Researcher: The target is the capsid maturation protease from Moabitevirus.

Target sequence: MSEHSRVVNEDGTITIFVSKLGVPSKIDGRIYNASEEVIDKFTKDNIGKVVGTFGHPDMTGFVDVADYFKRLEAKDLFNSIGILVDANLKVDEPYLVIEPSKRLKKMVDDNVPFGLGIRAIVIAHSLESNNVLTIEKLIGYDVVTK

Starting minibinder: MSNKEKLIKMIDEFWRIKAKLKKKREYKKGNNKVYEGEASDGRSLTIIQNPKGFLKFILKDKEGNVKIIEPTPSSDFKLD

Structure prediction before any mutation:
């Protein structure tokens, strides 16, 4: 079953199923652990706002560490995939409900293969097990291809 | 202080001591830029930058404990 199945809803929003947290991701095989607090804050902070971009942002050119994290967290209206309407990341088949940009809508209508990749600040606790990550902050979900 | 603010402060503290670090090496490994340095008290910092500018921080404290801070998508990091 595709981990990133999509449903076009009657109101024009799109439900996109995403990788379940706390188990190996079907996108990259990594385990992304997140507390309820991290998940709740993501939902609270992002409802009604841009949820991600097409591709991951270009992070070159930052001037210091604070600027780096500001750029990482920026809401890019120009390259937006859409506005988050709802999210449920705590169920067996987690999902986002997105009011899509024109580009995302066209990709879905045309059956373009893509997935949503997590954008987050994560901590790995050893060099040997960098496949098990703790999410410190869940930032968004970006359209990734291939 | 939020966990993000704690991480930024910790990295800034290592970044500030970068001028006091005995600069060991700067090099490319695969498609990544790598900077490595060690403080006189045994702490170390490794920063790995991928082609899109994302950073991976490998911090080692005086006791040898390792903490690795990275953004996703870490799948773009190829360390070899």
């Amino acid at each position: 079953m595709s981990e990133h199945s999509r449903v076009v809803n009657e109101d024009g929003t799109i439900t996109i199923f995403v990788s379940k947290l706390g188990v190996p991701s079907k996108i990259d095989g990594r385990i992304y652990n997140a507390s309820e607090e991290v998940i709740d804050k993501f939902t609270k902070d992002n409802i009604g706002k841009v949820v991600g971009t097409f591709g991951h942002p270009d992070m070159t050119g930052f001037v210091d560490v604070a600027d780096y994290f500001k750029r990482l967290e920026a809401k890019d209206l120009f390259n937006s995939i859409g506005i988050l309407v709802d999210a449920n990341l705590k169920v067996d088949e987690p999902y986002l409900v997105i009011e899509p940009s024109k580009r995302l809508k066209k990709m879905v209508d045309d059956n373009v293969p893509f997935g949503l990749g997590i954008r987050a600040i994560v901590i790995a606790h050893s060099l040997e097990s960098n496949n098990v990550l703790t999410i410190e902050k869940l930032i968004g979900y970006d359209v990734v291809t291939k | 202080m939020s966990n993000k603010e704690k991480l930024i402060k910790m990295i800034d503290e290592f970044w500030r001591i970068k001028a006091k670090l005995k600069k060991k090496r700067e090099y490319k490994k695969g498609n990544n830029k790598v900077y490595e340095g060690e403080a006189s008290d045994g702490r170390s910092l490794t920063i790995i930058q991928n082609p899109k500018g994302f950073l991976k921080f490998i911090l080692k404290d005086k006791e040898g404990n390792v903490k690795i801070i990275e953004p996703t998508p870490s799948s773009d990091f190829k360390l070899d």

Modeller: All structures and outcomes here are computed predictions, not measurements.

Researcher: The first step makes Lys4Ile and Ser74Glu in the binder. Helical Lys4 rests against target Glu73, and loop residue Ser74 hydrogen-bonds to target Arg30. What happens?

Modeller: The pair is predicted to be tolerated, with no gain, so the starting design remains the parent sequence. Ile4 meets target Ile121, while Glu74 loses the hydrogen bond and sits near the like-charged target Asp28.

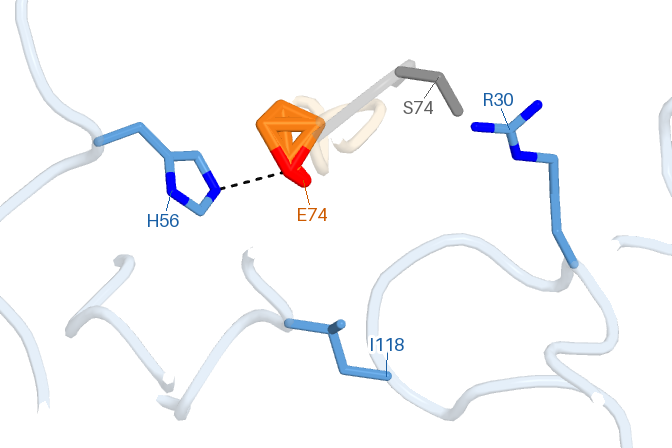
Ser74Glu is shown near target Arg30, His56 and Ile118, with the old side chain gray, the new one orange and target residues blue. Throughout, dashed lines are the polar contacts of just the one model drawn; the discussion ignores those that don't recur across predictions.

Researcher: What about Ile11Ala with Gln49Glu? Helical Ile11 contacts target Val65 and Phe69, and strand residue Gln49 grazes target Phe62.

Modeller: It ranks about the same and is not kept. Ala11 retains only target Val65, while binder Phe57 reaches target Phe69, perhaps compensating.

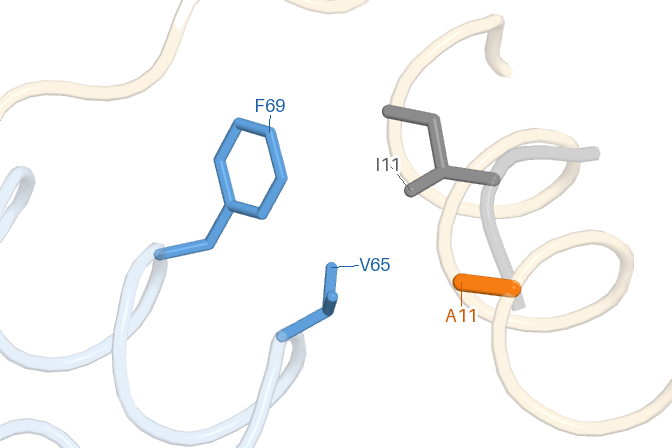
Ile11Ala is shown with target Val65 and Phe69.

Researcher: Next come Asn3Arg and Lys52Val. Asn3 brushes target Glu136, and loop residue Lys52 hydrogen-bonds to the target backbone at His56, Met59 and Thr60.

Modeller: This is computed to be unfavorable and is dropped. No reliable pose emerges. Branched valine may suit the loop's backbone poorly, but either replacement could be responsible.

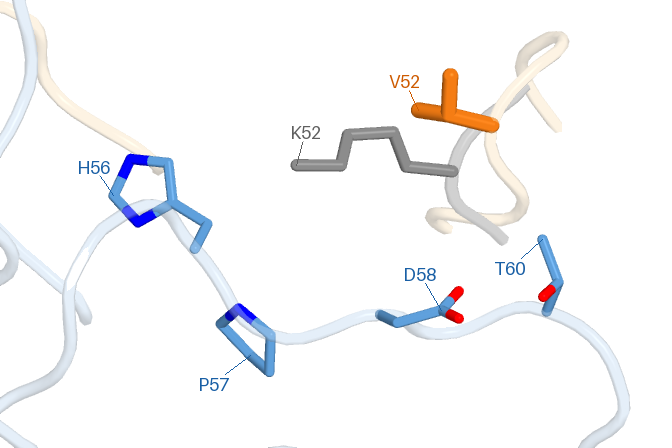
Lys52Val appears beside target His56, Pro57, Asp58 and Thr60.

Researcher: And Leu55Phe with Ile69Leu, in the binder's strands? Leu55 lies against target Phe62 and Tyr68, and Ile69 against target Ile123.

Modeller: The variant underperforms in silico, cannot be placed with confidence and is left behind. Both positions stay hydrophobic, so shape probably matters at one or both.

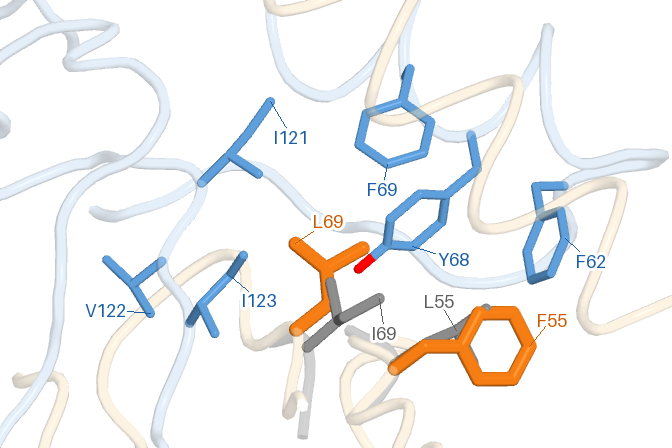
Leu55Phe and Ile69Leu are shown among target Phe62, Tyr68 and Ile123.

Researcher: Suppose Ile11Ala comes with Pro71Gly. Ile11 touches target Val65 and Phe69, and loop residue Pro71 leans on target Tyr68.

Modeller: The ranking hardly moves, and the parent sequence stands. Ala11 has no lasting contact, and Gly71 only skims target Tyr68, Leu72 and Ala120. Neither original side chain seems essential.

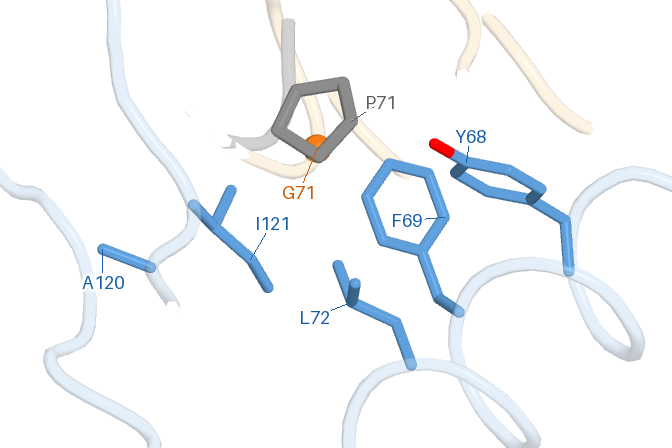
Pro71Gly is shown near target Tyr68, Leu72 and Ala120.

Researcher: How do Asp12Trp and Pro73Thr fare? Helical Asp12 grazes target Val65, and loop residue Pro73 rests on target His56.

Modeller: They are predicted to be tolerated but are not carried forward. Trp12 finds no stable partner, and Thr73 only brushes target His56. The binder shifts, with its Phe57 replacing its Ile11 against target Phe69, so gains and losses may cancel.

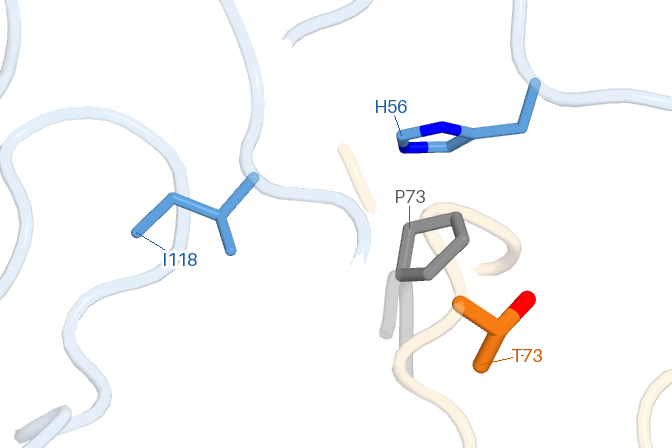
Pro73Thr appears with target His56 and Ile118.

Researcher: Then Leu7Lys and Lys67Met? Helical Leu7 contacts target Ile121 and Glu136, and strand residue Lys67 contacts target Ile123.

Modeller: This step ranks level with the parent sequence, which stays. Met67 holds on to target Ile123, while Lys7 makes no consistent contact, suggesting that the leucine's packing is dispensable.

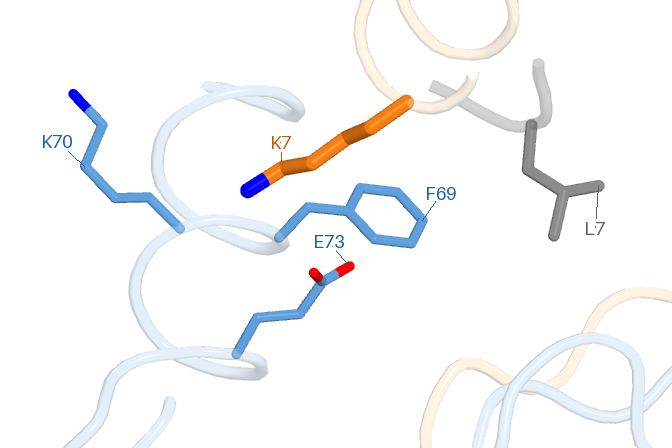
Leu7Lys is shown near target Phe69, Lys70 and Glu73, with the old binder overlaid on the new pose.

Researcher: What does Asp80Gln do alone? The binder's terminal Asp80 has no stable target contact.

Modeller: It is computed to be neutral and is left out. The pose moves, Gln80 just reaches target Pro113, and binder Ser74 loses its hydrogen bond to target Arg30, apparently at little cost.

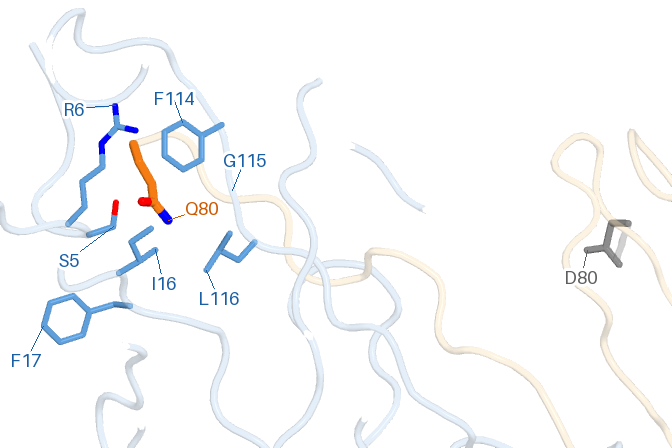
Asp80Gln is shown near target Phe114, Gly115 and Leu116, with the old binder overlaid on the new pose.

Researcher: Now take Lys52Asn with Lys67Leu. Lys52 bonds to the target backbone at His56, Met59 and Thr60, and Lys67 lies against target Ile123.

Modeller: The pair is predicted to be advantageous, and both enter the parent sequence. Asn52 keeps only the backbone bond to target Met59, and Leu67 lightly touches target Ala124 and His125. These sparser contacts do not explain the gain.

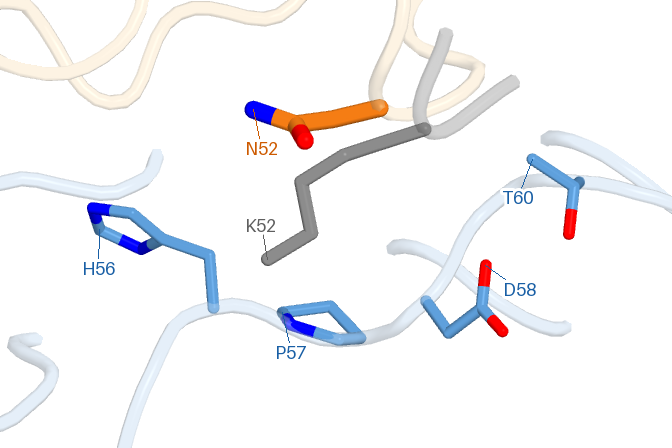
Lys52Asn appears beside target His56, Pro57, Asp58 and Thr60.

Researcher: What of Phe54Asn and Lys78Tyr? Strand residue Phe54 nestles among target His56, Pro57, Met59 and Leu72, while loop residue Lys78 has no regular partner.

Modeller: That combination is predicted to be damaging, gives no dependable pose and is discarded. A small polar amide probably cannot replace an aromatic ring on this largely nonpolar patch, though Lys78Tyr may contribute.

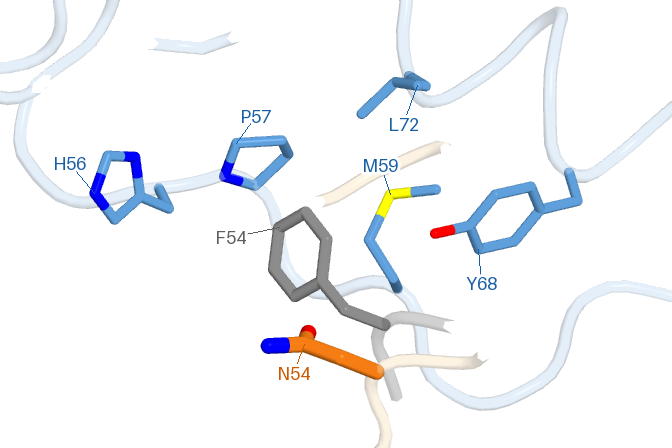
Phe54Asn is shown among target His56, Pro57, Met59 and Leu72, with the variant overlaid on the earlier pose.

Researcher: And Asn52Lys alone, restoring the lysine? Asn52 shares a backbone hydrogen bond with target Met59.

Modeller: It ranks about equally, so Asn52 stays. Lys52 bonds to target Met59 and Thr60 through its backbone. Since either residue serves, the earlier gain probably comes from Lys67Leu.

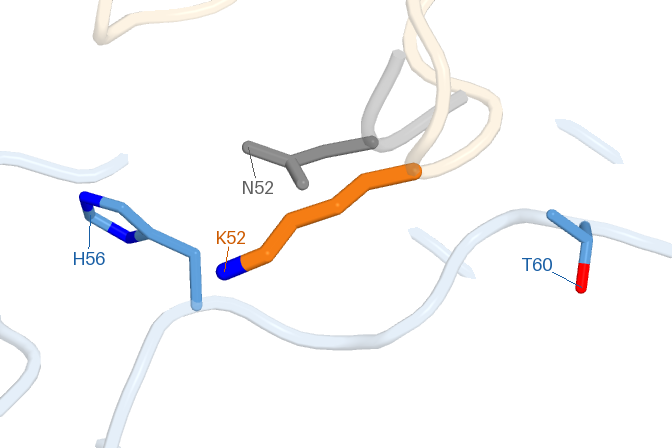
Asn52Lys is shown with target His56 and Thr60.

Researcher: Consider Phe57Leu with Glu70Leu. Strand residue Phe57 grazes target Phe69. Loop residue Glu70 forms a salt bridge with target Arg30 and a backbone bond with target Val122.

Modeller: The variant ranks worse and is set aside. The pose shifts, and Leu57 has no persistent contact. Leu70 keeps the backbone bond and touches target Val122 and Leu133, but cannot pair with the arginine. Losing the charge, the ring or both may be the cause.

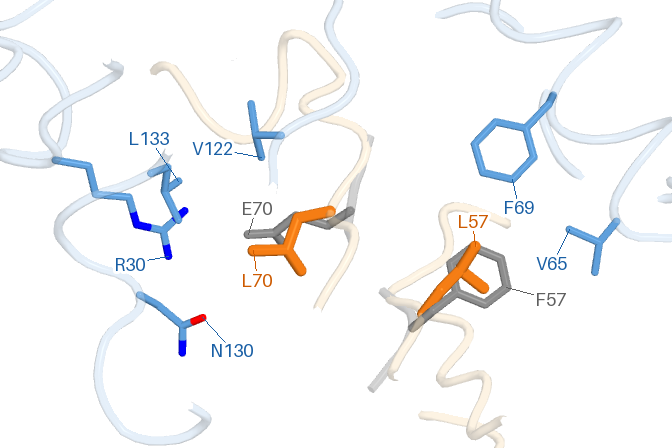
Glu70Leu and Phe57Leu appear with target Arg30, Phe69, Val122 and Leu133.

Researcher: What follows from Ser2Arg and Pro71Lys, both in binder loops? Ser2 skims target Glu136, and Pro71 sits against target Tyr68.

Modeller: They underperform in silico by a wide margin, and neither is kept. No trustworthy pose results. Since glycine is tolerated at position 71, the trouble may be fitting a long, charged chain there more than losing proline. Ser2Arg could also be to blame.

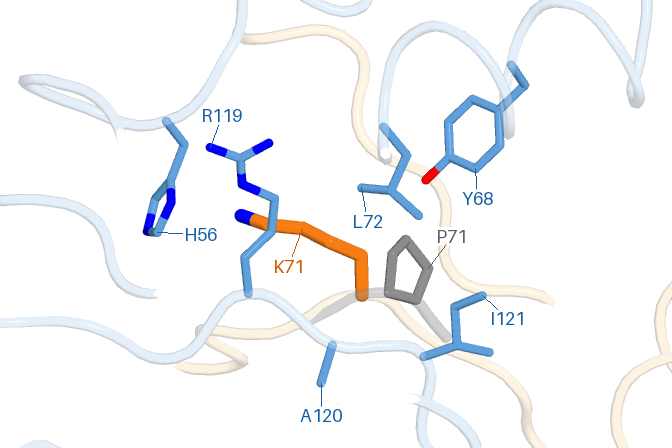
Pro71Lys is shown among target Tyr68, Leu72, Arg119 and Ala120.

Researcher: What if Ile11Ala and Asp80Gln come together? Ile11 now rests on target Val65, and Asp80 still lacks a stable contact.

Modeller: Together they are computed to be favorable, and both join the parent sequence. Ala11 stays on target Val65, and Gln80 remains free. Binder Leu7 and Ile8 gain contacts with target Val65 and Ala66 respectively, and binder Arg16 forms a salt bridge with target Asp64. Alanine may let the helices settle together, but earlier variants with either replacement show no gain, so neither earns sole credit.

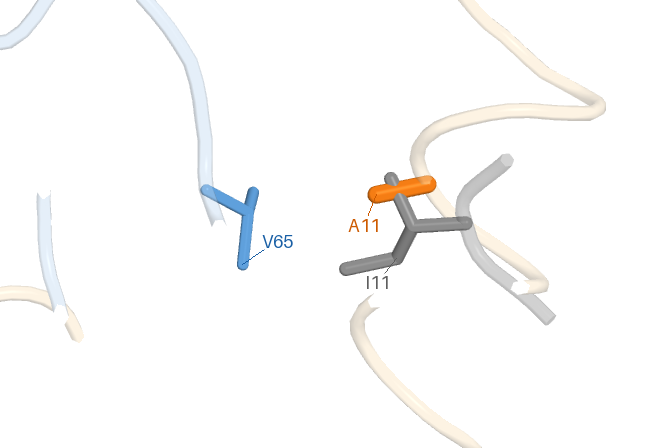
Ile11Ala appears beside target Val65.

Researcher: How about Leu7Phe with Glu70Ile? Leu7 now lies on target Val65 and Phe69, and Glu70 still pairs with target Arg30.

Modeller: This step is predicted to be damaging and is not adopted. Phe7 keeps only target Phe69. Ile70 holds the backbone bond to target Val122 but loses the salt bridge. Both variants lacking Glu70 rank worse, suggesting that its charge matters, although each carries a second replacement.

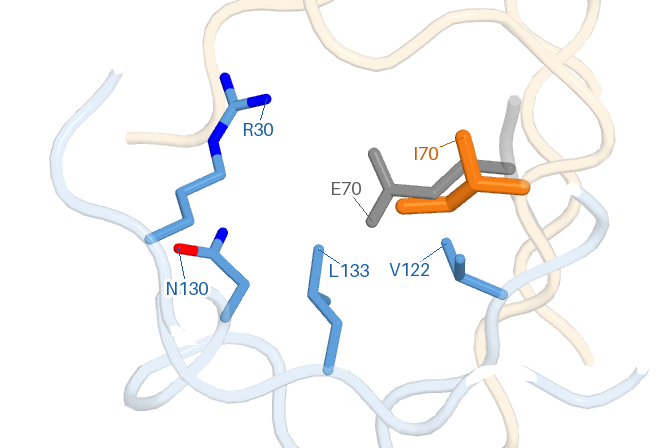
Glu70Ile is shown with target Arg30, Val122, Asn130 and Leu133.

Researcher: And Leu67Lys by itself? Leu67 makes only glancing contact with target Ile123, Ala124 and His125.

Modeller: It is computed to be strongly unfavorable, so Leu67 stays. Lys67 leans on target Ile123, but the pose shifts, parting binder Asn3 from target Glu136 and binder Lys4 from target Phe69. Leucine may help seat the binder along this target strand, though its own light contacts hardly account for so large an effect.

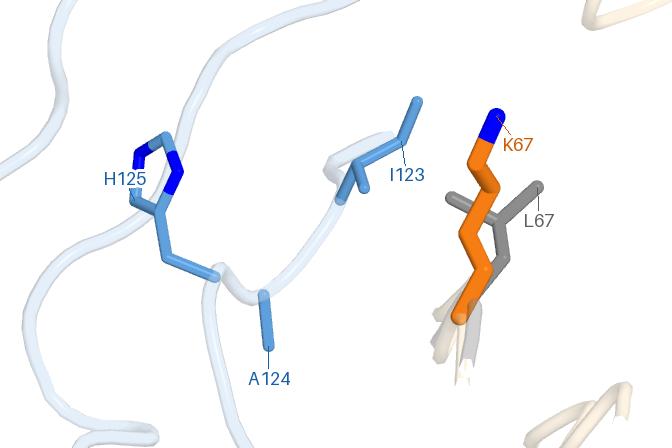
Leu67Lys appears next to target Ile123, Ala124 and His125.

Researcher: Take Phe57Thr and Ile68Trp. Phe57 now contacts target Val65, Tyr68 and Phe69. Strand residue Ile68 touches target Ala124 and Leu127 and shares a backbone bond with the alanine.

Modeller: That variant ranks far worse and is dropped, with its placement left uncertain. Threonine probably covers the nonpolar target helix poorly, and tryptophan may crowd the paired strands, but their effects cannot be separated.

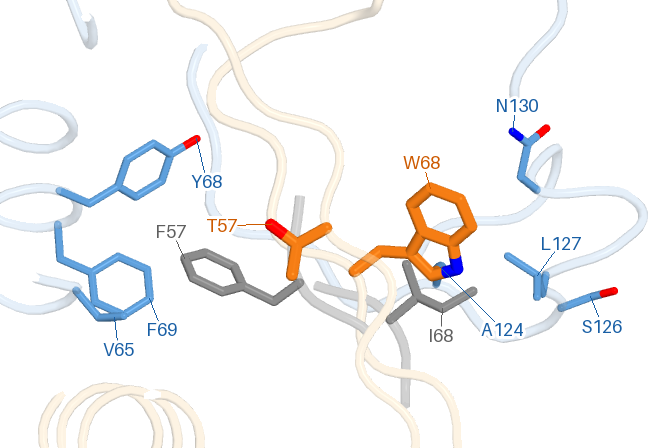
Ile68Trp and Phe57Thr are shown with target Val65, Tyr68, Phe69, Ala124 and Leu127.

Researcher: What does Leu7Ala do? Leu7 rests against target Val65 and Phe69.

Modeller: It greatly outperforms the parent sequence in silico and is kept. Ala7 only grazes those two residues, while binder Asn3 gains contact with target Ile123 and binder Thr72 leaves target Tyr32. A small side chain may let the helix sit more comfortably, which fits the lack of gain in the lysine and phenylalanine variants. The contacts alone do not explain the size of the improvement.

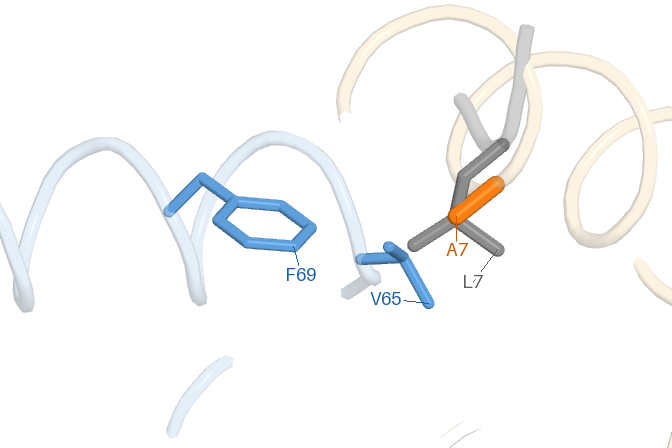
Leu7Ala is shown beside target Val65 and Phe69.

Researcher: Which design is best overall?

Modeller: The one carrying Leu7Ala, Ile11Ala, Lys52Asn, Lys67Leu and Asp80Gln. It ranks far better than the start, and its interface is predicted with confidence.

Final sequence: MSNKEKAIKMADEFWRIKAKLKKKREYKKGNNKVYEGEASDGRSLTIIQNPNGFLKFILKDKEGNVLIIEPTPSSDFKLQ

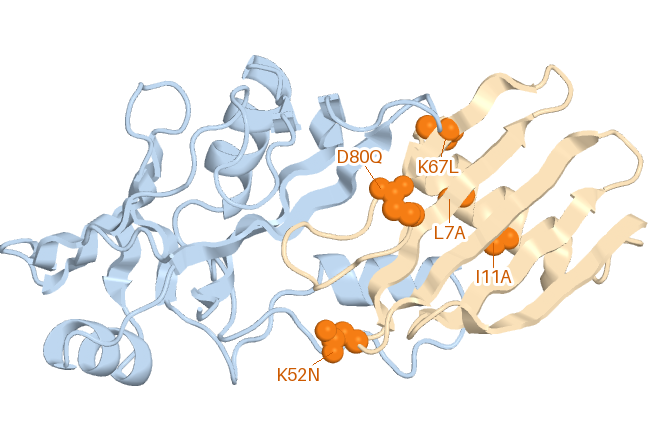
The final complex has the target in pale blue and the binder in pale orange, with side chains that differ from the start as orange spheres.

Researcher: So what does this target want from a binder?

Modeller: The predictions favor nonpolar cover for the target helix bearing Val65, Tyr68, Phe69 and Leu72, supplied by the binder's aromatic Phe54 and Phe57 and aliphatic Ile8 and Leu55. On the binder helix they favor small side chains, with alanine clearly preferred at position 7 and possibly at 11. Along the target strand from Val122 to Ala124, they favor binder Leu67 and keeping Ile68 and Glu70, which make backbone bonds, with the glutamate also pairing with target Arg30. Binder Lys4 and Arg16 add modelled salt bridges to target Glu73 and Asp64, and position 52 accepts asparagine or lysine.

The clearest thing to avoid is lysine at binder position 67. Less certainly, because the replacements come in pairs, the predictions disfavor small polar residues at 54 and 57, bulky rings at 55 and 68, valine at 52, loss of the acid at 70 and lysine at 71.